# Designing a minibinder against a Clostridium gp6-like connector protein

The target is a phage gp6-like head-tail connector protein from Clostridium, possibly a single domain of it. The site spans several helices and their adjoining loops, and mixes hydrophobic with polar side chains.

Target sequence: MKFSEVTLQDVKAYARIDFDYEDSILEIILEAMKEYIKNCTELSYEQIDEKKDLTLVLLALCNEVYDNRQVTTQKSNINVVIKSILSKYNINLI

The starting binder is a helical protein of 89 residues: SLEEIDEEYEREVERILEEEDIEGLLEIRRTLIYYMRLLSRAIENEPEDSERARRLRRVLALLARMYRKAGRRLPERAIEELRRRRRSQ

In silico complex, binder last:
């Protein structure tokens, strides 16, 4: 299956989703992840279609983004790093 | 120098990104977007060439680079996670 030919039904089949009420957000995720991979690889869709593993990456990313669409965790050394940067540059945002 | 400071922060972020799974990378990107939005709003409220505006833009550029680094790792992590799930089944 070519990367450019992945449909909402393919995403749902991969994720084992058998309901329809979140189809619109799944479609948004699918389109966003296609653009994301294209930008990360700097390839055309035609070049991406020649790489079978990028199709699998697309499906996996759609599934992960869908599963994590609500933010419920408070985690990360990244917050510490960002706050350190703001302090170093003498920036107070609040 | 400011360039040396930025490079040290980017190396620290690289270390963090190397240890993150997909969920961690997505959370990092959400956190970076949050701060980038705050910085953008702060810039809009500053005189165009103020010293503070220059500092805000520099930090915004730094966070944007970190955001792109996290994004480049997502496809690689997705492949690794799929391989891990196949082995544990």
């Amino acid at each position: 299956m070519k990367f450019s030919e992945v449909t909402l039904q393919d995403v749902k089949a991969y994720a084992r989703i058998d309901f329809d009420y979140e189809d619109s957000i799944l479609e948004i995720i699918l389109e966003a992840m296609k653009e994301y991979i294209k930008n990360c690889t700097e390839l055309s869709y035609e070049q991406i279609d020649e790489k079978k593993d990028l199709t699998l990456v697309l499906l996996a990313l759609c599934n992960e983004v869908y599963d994590n669409r609500q933010v419920t965790t408070q985690k990360s050394n990244i917050n510490v790093v960002i706050k350190s940067i703001l302090s170093k540059y003498n920036i107070n945002l609040i | 120098s400011l360039e040396e400071i930025d490079e040290e922060y980017e190396r620290e972020v690289e270390r963090i990104l190397e240890e993150e799974d997909i969920e961690g990378l997505l959370e990092i990107r959400r956190t970076l977007i949050y701060y980038m939005r705050l910085l953008s709003r702060a810039i809009e409220n500053e005189p165009e060439d103020s010293e503070r505006a220059r500092r805000l833009r520099r930090v915004l550029a730094l966070l944007a680079r970190m955001y792109r680094k996290a994004g480049r790792r997502l496809p690689e992590r997705a492949i690794e996670e799929l391989r891990r799930r196949r082995r544990s089944q």

Every structure and every effect on binding described here comes from computation rather than experiment. Each variant is made from, and compared with, the best design up to that point, called the parent sequence. Target residues are labelled as such; all others are the binder's.

## The three binder helices

The first variant, D6E/E23P, lengthens an acid in helix 1 and puts proline in helix 2. The starting design has no reliably modelled placement on the target, so neither original residue has assignable contacts. With D6E/E23P, the predicted interaction is essentially undisturbed. The placement remains uncertain, and the parent sequence stays.

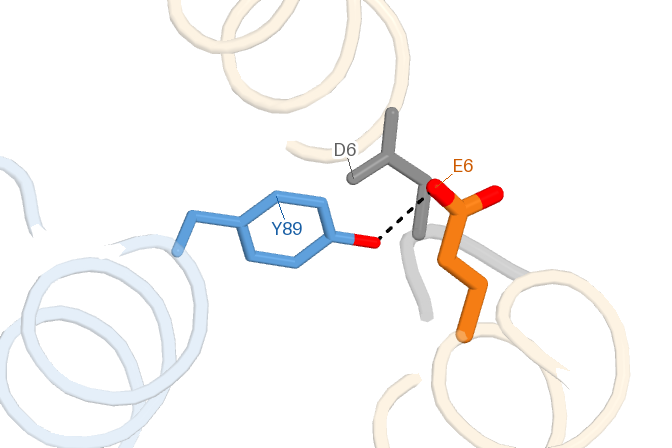
D6E near target Tyr89, with the old side chain in gray, the new one in orange and the target in blue. Each close-up shows one of several predicted models, with close polar atoms joined by dashes; the text counts only contacts that most of the models share.

R29M/Y67L replaces Arg29 in helix 2 and Tyr67 in helix 3, again with no known contacts. Against the target, this variant is predicted to perform far better, and it becomes the parent sequence. The binder now has a defined position, with Met29 against target Met33 and Leu67 against target Ile28. Aliphatic side chains probably suit this hydrophobic surface better than a charge and a bulky phenol, though their separate contributions are unknown.

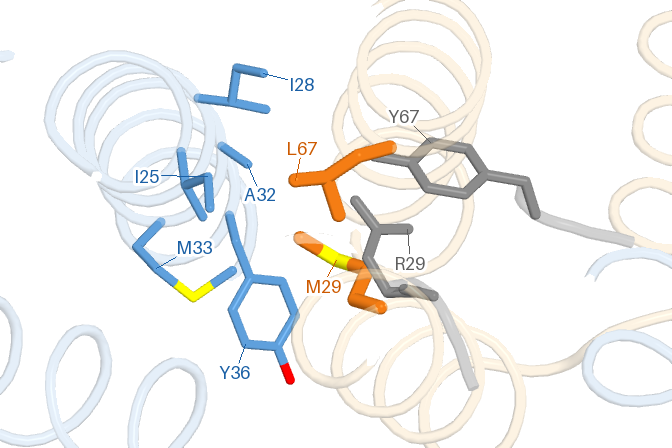
R29M/Y67L with target Ile25, Ile28, Ala32, Met33 and Tyr36.

## Helix 2 and its neighbours in helix 3

I33V/L74Y alters Ile33, which lies against target Ile25, Ile29 and Val65, and Leu74, which meets target Tyr36 from helix 3. Predicted affinity decreases relative to the parent sequence. Val33 no longer reaches target Ile25, Tyr74 lies on target Asn39 and Cys40 instead, and Thr31 loses its hydrogen bond to the backbone of target Lys75. The large ring may shift the binder, but either substitution could be responsible.

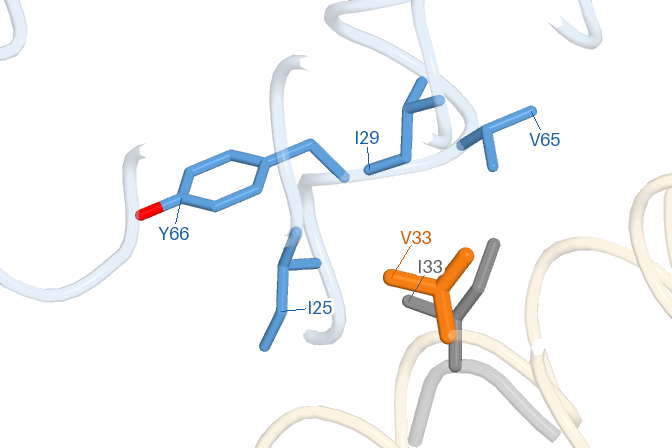
I33V with target Ile25, Ile29, Val65 and Tyr66.

R37A/E44A truncates two helix 2 residues. Arg37 forms a salt bridge with target Glu22 and hydrogen bonds to the side chain and backbone of target Tyr66, while Glu44 rests on target Tyr21. Due to R37A/E44A, the modelled interaction is severely undermined. Ala44 keeps its contact, but Ala37 only grazes target Glu22 and Ile25, so losing the arginine's polar network is the likelier cause.

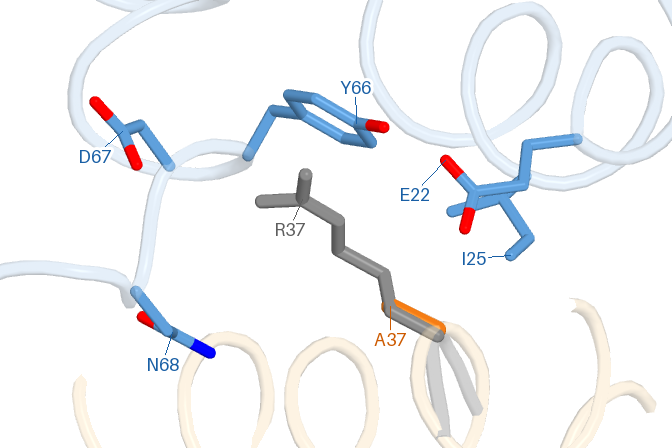
R37A with target Glu22, Ile25 and Tyr66.

M36I/E44Y changes Met36, which contacts target Ile25, along with Glu44 beside target Tyr21. This variant is expected to perform worse than the parent sequence. Ile36 still meets target Ile25, but Tyr44 finds no stable partner, and Thr31 and Pro75 each lose some packing. The cost could come from the lost contact at position 44 or from a stiffer, β-branched residue at 36.

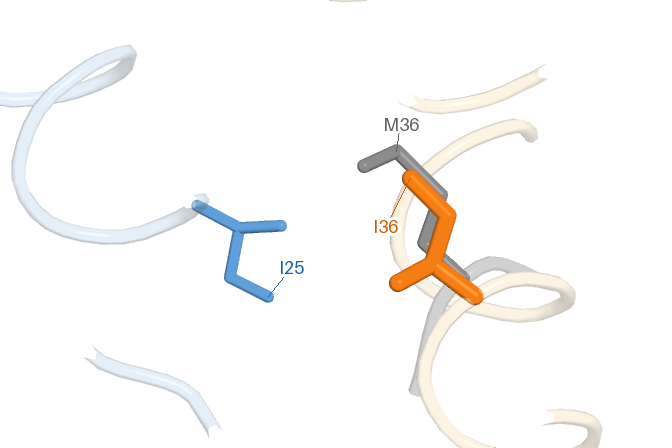
M36I with target Ile25.

I33V/A64E revisits Ile33, against target Ile25, Ile29 and Val65, and changes Ala64 in helix 3, which only brushes target Ile28. Computed affinity increases, and this variant becomes the parent sequence. Val33 sits against target Ile25, Ile29 and Tyr66, and Glu64 makes fuller contact with target Ile28. Glutamate's methylene groups can cover a hydrophobic neighbour while its charge stays in solvent. Since I33V also appears in a poorer variant, A64E is the more plausible source of the gain.

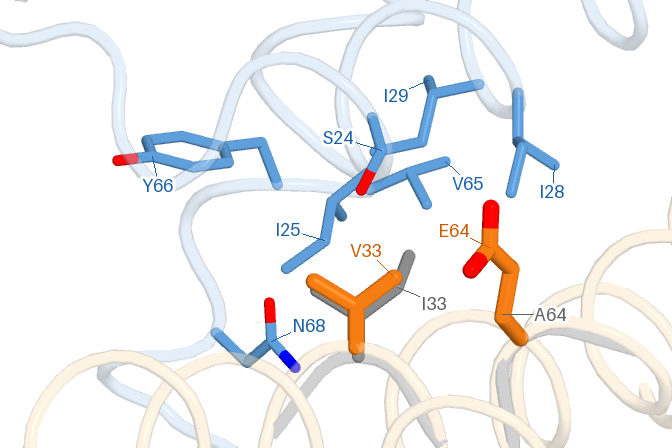
I33V/A64E with target Ile25, Ile28, Ile29, Val65 and Tyr66.

## The loop after helix 1 and the hydrophobic patch

E20D/L26A shortens two side chains. Glu20, in the loop, forms a salt bridge with target Lys75 and a hydrogen bond with target Asn77; Leu26 in helix 2 lightly touches target Met33 and Val65. Due to E20D/L26A, the predicted interaction is undermined. Asp20 keeps the salt bridge but drops the hydrogen bond, Ala26 has no lasting contact, and Arg30 loses its salt bridge to target Glu64. Reduced reach at either position may account for this.

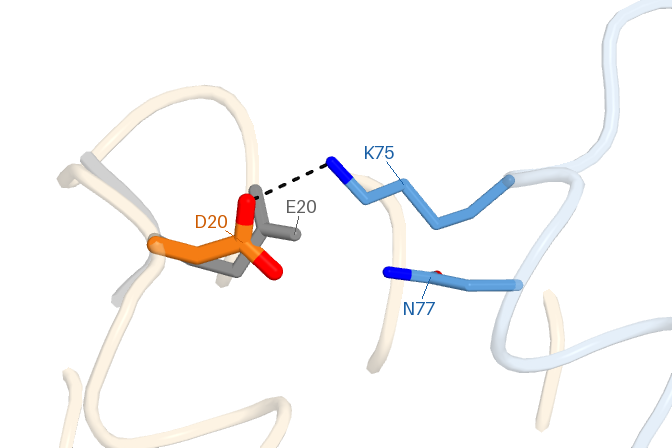
E20D with target Lys75 and Asn77.

V33A/L67F shrinks Val33, which meets target Ile25, Ile29 and Tyr66, and enlarges Leu67, which meets target Ile28. Against the target, the variant is predicted to perform far worse. Ala33 merely skims target Val65, while Phe67 spreads across target Ile28, Ile29 and Val65. Further along helix 3, Pro75 and Ile79 lose interactions with target Asn39. The ring apparently cannot make up for the smaller residue at 33, and may itself displace the helix.

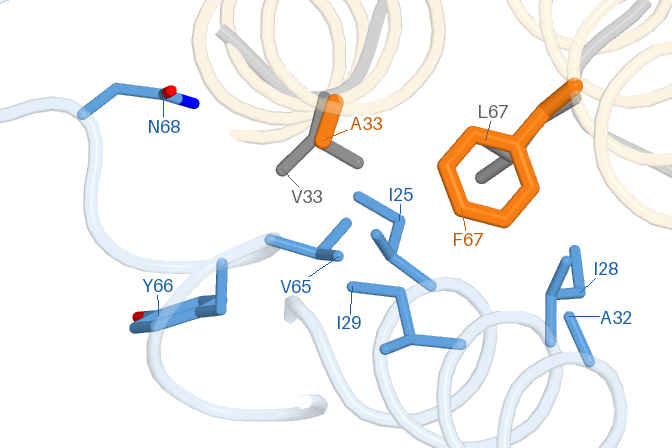
V33A/L67F with target Ile25, Ile28, Ile29, Val65 and Tyr66.

## Helix 1 and the region around target Glu22

V13R/R37M changes Val13, which lies on target Ile78 from helix 1, and Arg37, the partner of target Glu22 and Tyr66. Modelled affinity drops sharply relative to the parent sequence. Met37 touches both partners but forms neither salt bridge nor hydrogen bonds. Arg13 makes no persistent contact, and Glu20 loses its polar bonds. Both positions seem chemically mismatched, one losing a useful charge and the other gaining a charge beside a hydrophobic residue.

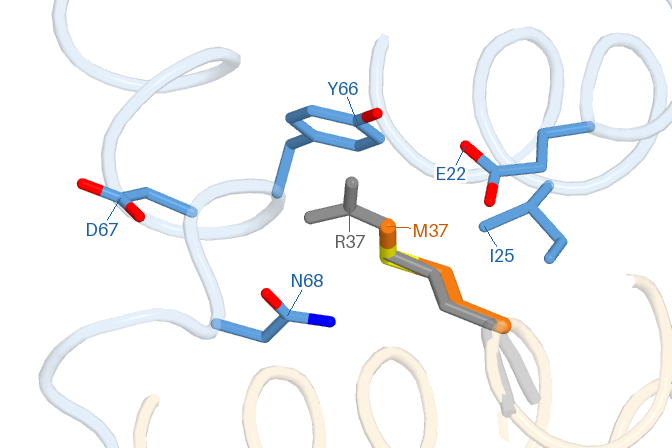
R37M with target Glu22, Ile25 and Tyr66.

R37L/S40Y replaces Arg37, with the same partners, and Ser40, which touches target Tyr21. Due to this pair, the computed interaction is greatly weakened. Leu37 lies against target Glu22 and Arg69 without polar bonds. Tyr40 contacts target Tyr21 and Glu22 and hydrogen bonds to the backbone of the former, while Glu20 again loses its bonds. The added contacts seem a poor substitute for those of arginine.

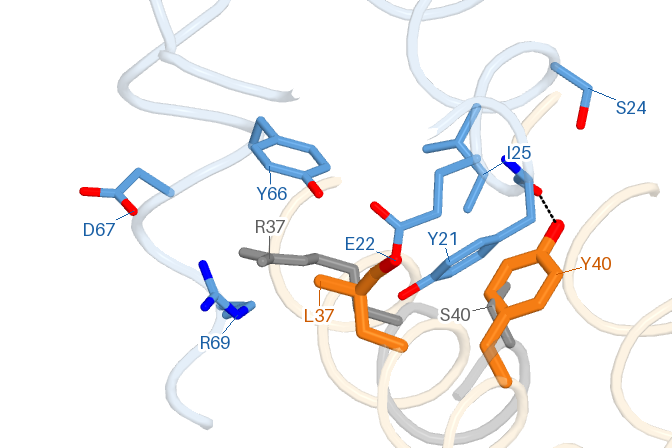
R37L/S40Y with target Tyr21, Glu22, Tyr66 and Arg69.

D6L/V13Y alters two helix 1 residues: Asp6, hydrogen bonded to target Tyr89, and Val13, against target Ile78. This variant is expected to perform far worse than the parent sequence. Leu6 has no regular partner, and although Tyr13 still meets target Ile78, hydrogen bonds from Arg58 to target Tyr89 and from Glu20 to target Asn77 disappear. Removing a polar anchor, inserting a bulky ring, or both may unseat this helix.

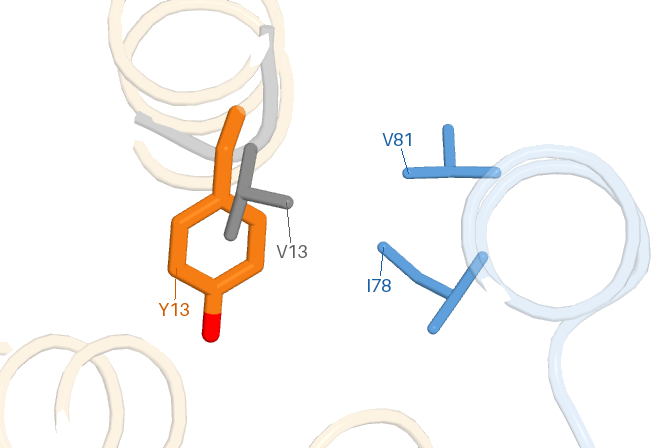
V13Y with target Ile78 and Val81.

I16V/E64V trims Ile16, which touches target Asn77 from helix 1, and replaces Glu64, which covers target Ile28. Predicted affinity decreases. Val16 keeps its contact, although Glu20 loses its hydrogen bond to that asparagine, and Val64 scarcely reaches target Ile28. Together with the alanine seen earlier, this suggests that length matters more than hydrophobicity at position 64.

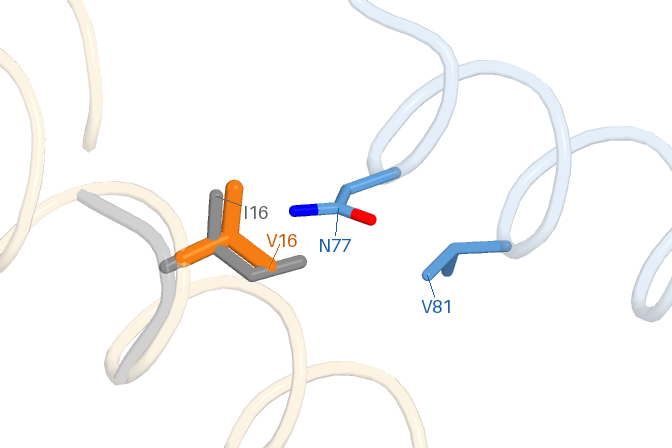
I16V with target Asn77 and Val81.

## Contacts across the binding face

V33I/I79T restores isoleucine in place of Val33, which meets target Ile25, Ile29 and Tyr66, and changes Ile79, which meets target Asn39 and Glu42 from helix 3. With V33I/I79T, the modelled interaction is largely undisturbed, and the parent sequence stays. Ile33 contacts target Ile25, Ile29 and Val65, and Thr79 trades packing for a hydrogen bond to target Asn39. Position 33 appears to accept either branched residue, and a hydroxyl plausibly suits the polar surroundings of 79.

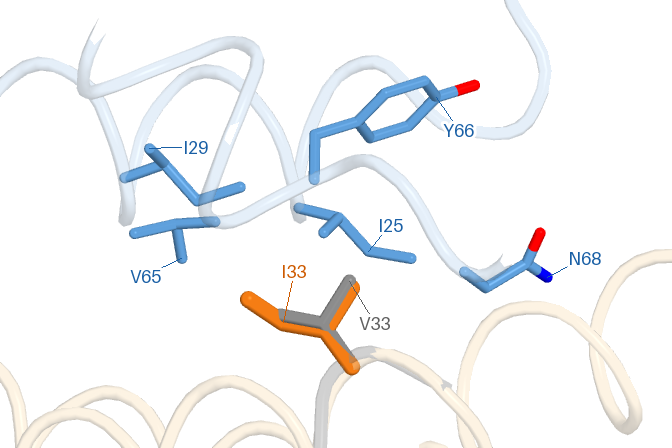
V33I with target Ile25, Ile29, Val65 and Tyr66.

R30Y/E44V changes Glu44, on target Tyr21, and Arg30, which forms a salt bridge with target Glu64, touches target Val65 and hydrogen bonds through backbone to target Asn68. The variant is predicted to perform on par with the parent sequence and is not carried forward. Tyr30 lies across all three of the arginine's partners, Val44 keeps its contact, and Arg37 gains a salt bridge to target Asp67. These may offset the lost polar bonds.

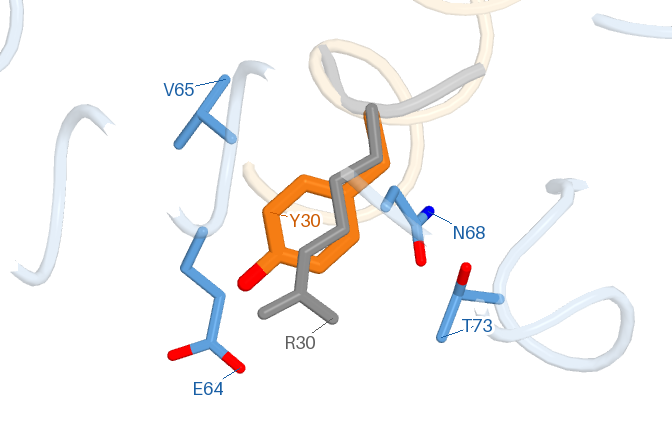
R30Y with target Glu64, Val65 and Asn68.

Y35D/R37E introduces two acids into helix 2. Tyr35 hydrogen bonds to target Asn79 and lies against target Ile82 and Leu86, while Arg37 engages target Glu22 and Tyr66. Computed affinity falls steeply. Asp35 retains only the contact with target Ile82, and Glu37 places a negative charge close to target Glu22. Repulsion and lost aromatic packing probably both contribute.

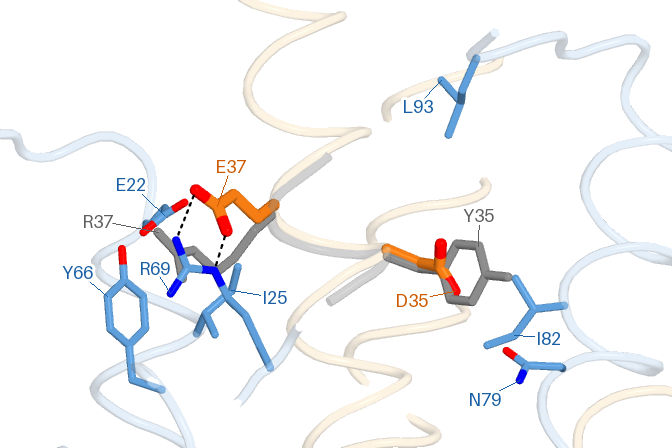
Y35D/R37E with target Glu22, Tyr66, Asn79 and Ile82.

I5V/L63E changes Ile5, against target Lys88, and Leu63, against target Ile82. With these substitutions, the predicted interaction is about the same, so the parent sequence stays. Val5 keeps its contact, Glu63 only brushes target Ile82 and Ile85, and Tyr9 moves from target Ser84 to target Val81. The contacts do not clearly explain why losing the leucine is tolerated.

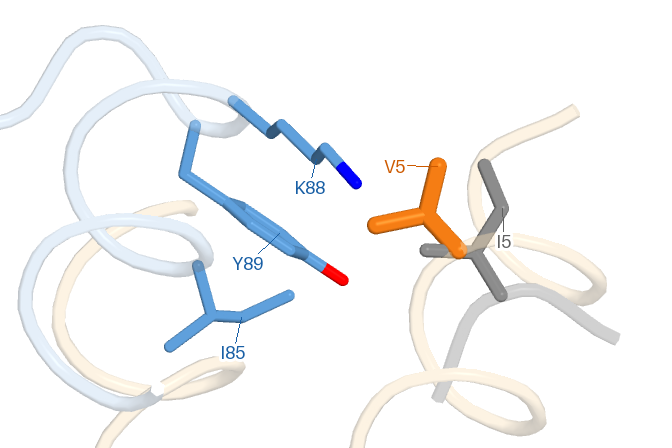
I5V with target Ile85, Lys88 and Tyr89.

## What the predictions favor

The best design, R29M/I33V/A64E/Y67L, has a well-defined modelled interface and is predicted to bind far better than the start: SLEEIDEEYEREVERILEEEDIEGLLEIMRTLVYYMRLLSRAIENEPEDSERARRLRRVLALLERMLRKAGRRLPERAIEELRRRRRSQ

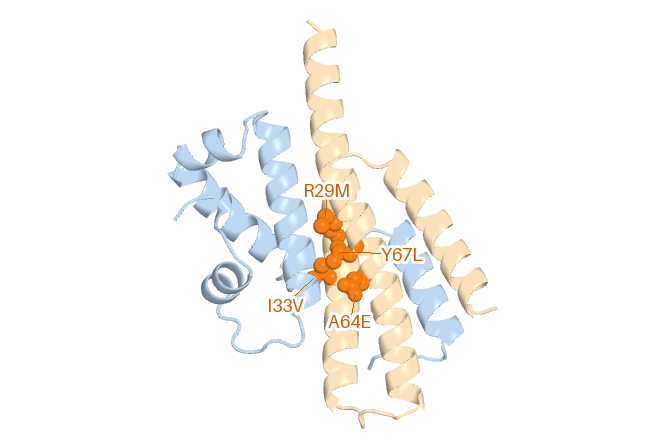
The whole complex, with the target in pale blue, the binder in pale orange and side chains that differ from the start as orange spheres.

Substitutions always come in pairs here, so preferences at single positions are inferences. The predictions favor covering the hydrophobic surface of target Ile25, Ile28, Ile29 and Met33 with Met29, Leu67, valine or isoleucine at 33, and a long side chain such as glutamate at 64. They most consistently favor Arg37 facing target Glu22 and Tyr66, since every variant that replaces it fares far worse.

Elsewhere, they favor a compact hydrophobic residue at 13 against target Ile78, Tyr35 against target Asn79, Ile82 and Leu86, and the polar bonds of Asp6 to target Tyr89 and Glu20 to target Lys75 and Asn77. Positions 5, 30, 44, 63 and 79 appear to allow some variation. They disfavor an acid next to target Glu22, alanine at 33, large residues at 13, and aromatic rings at 67 or 74.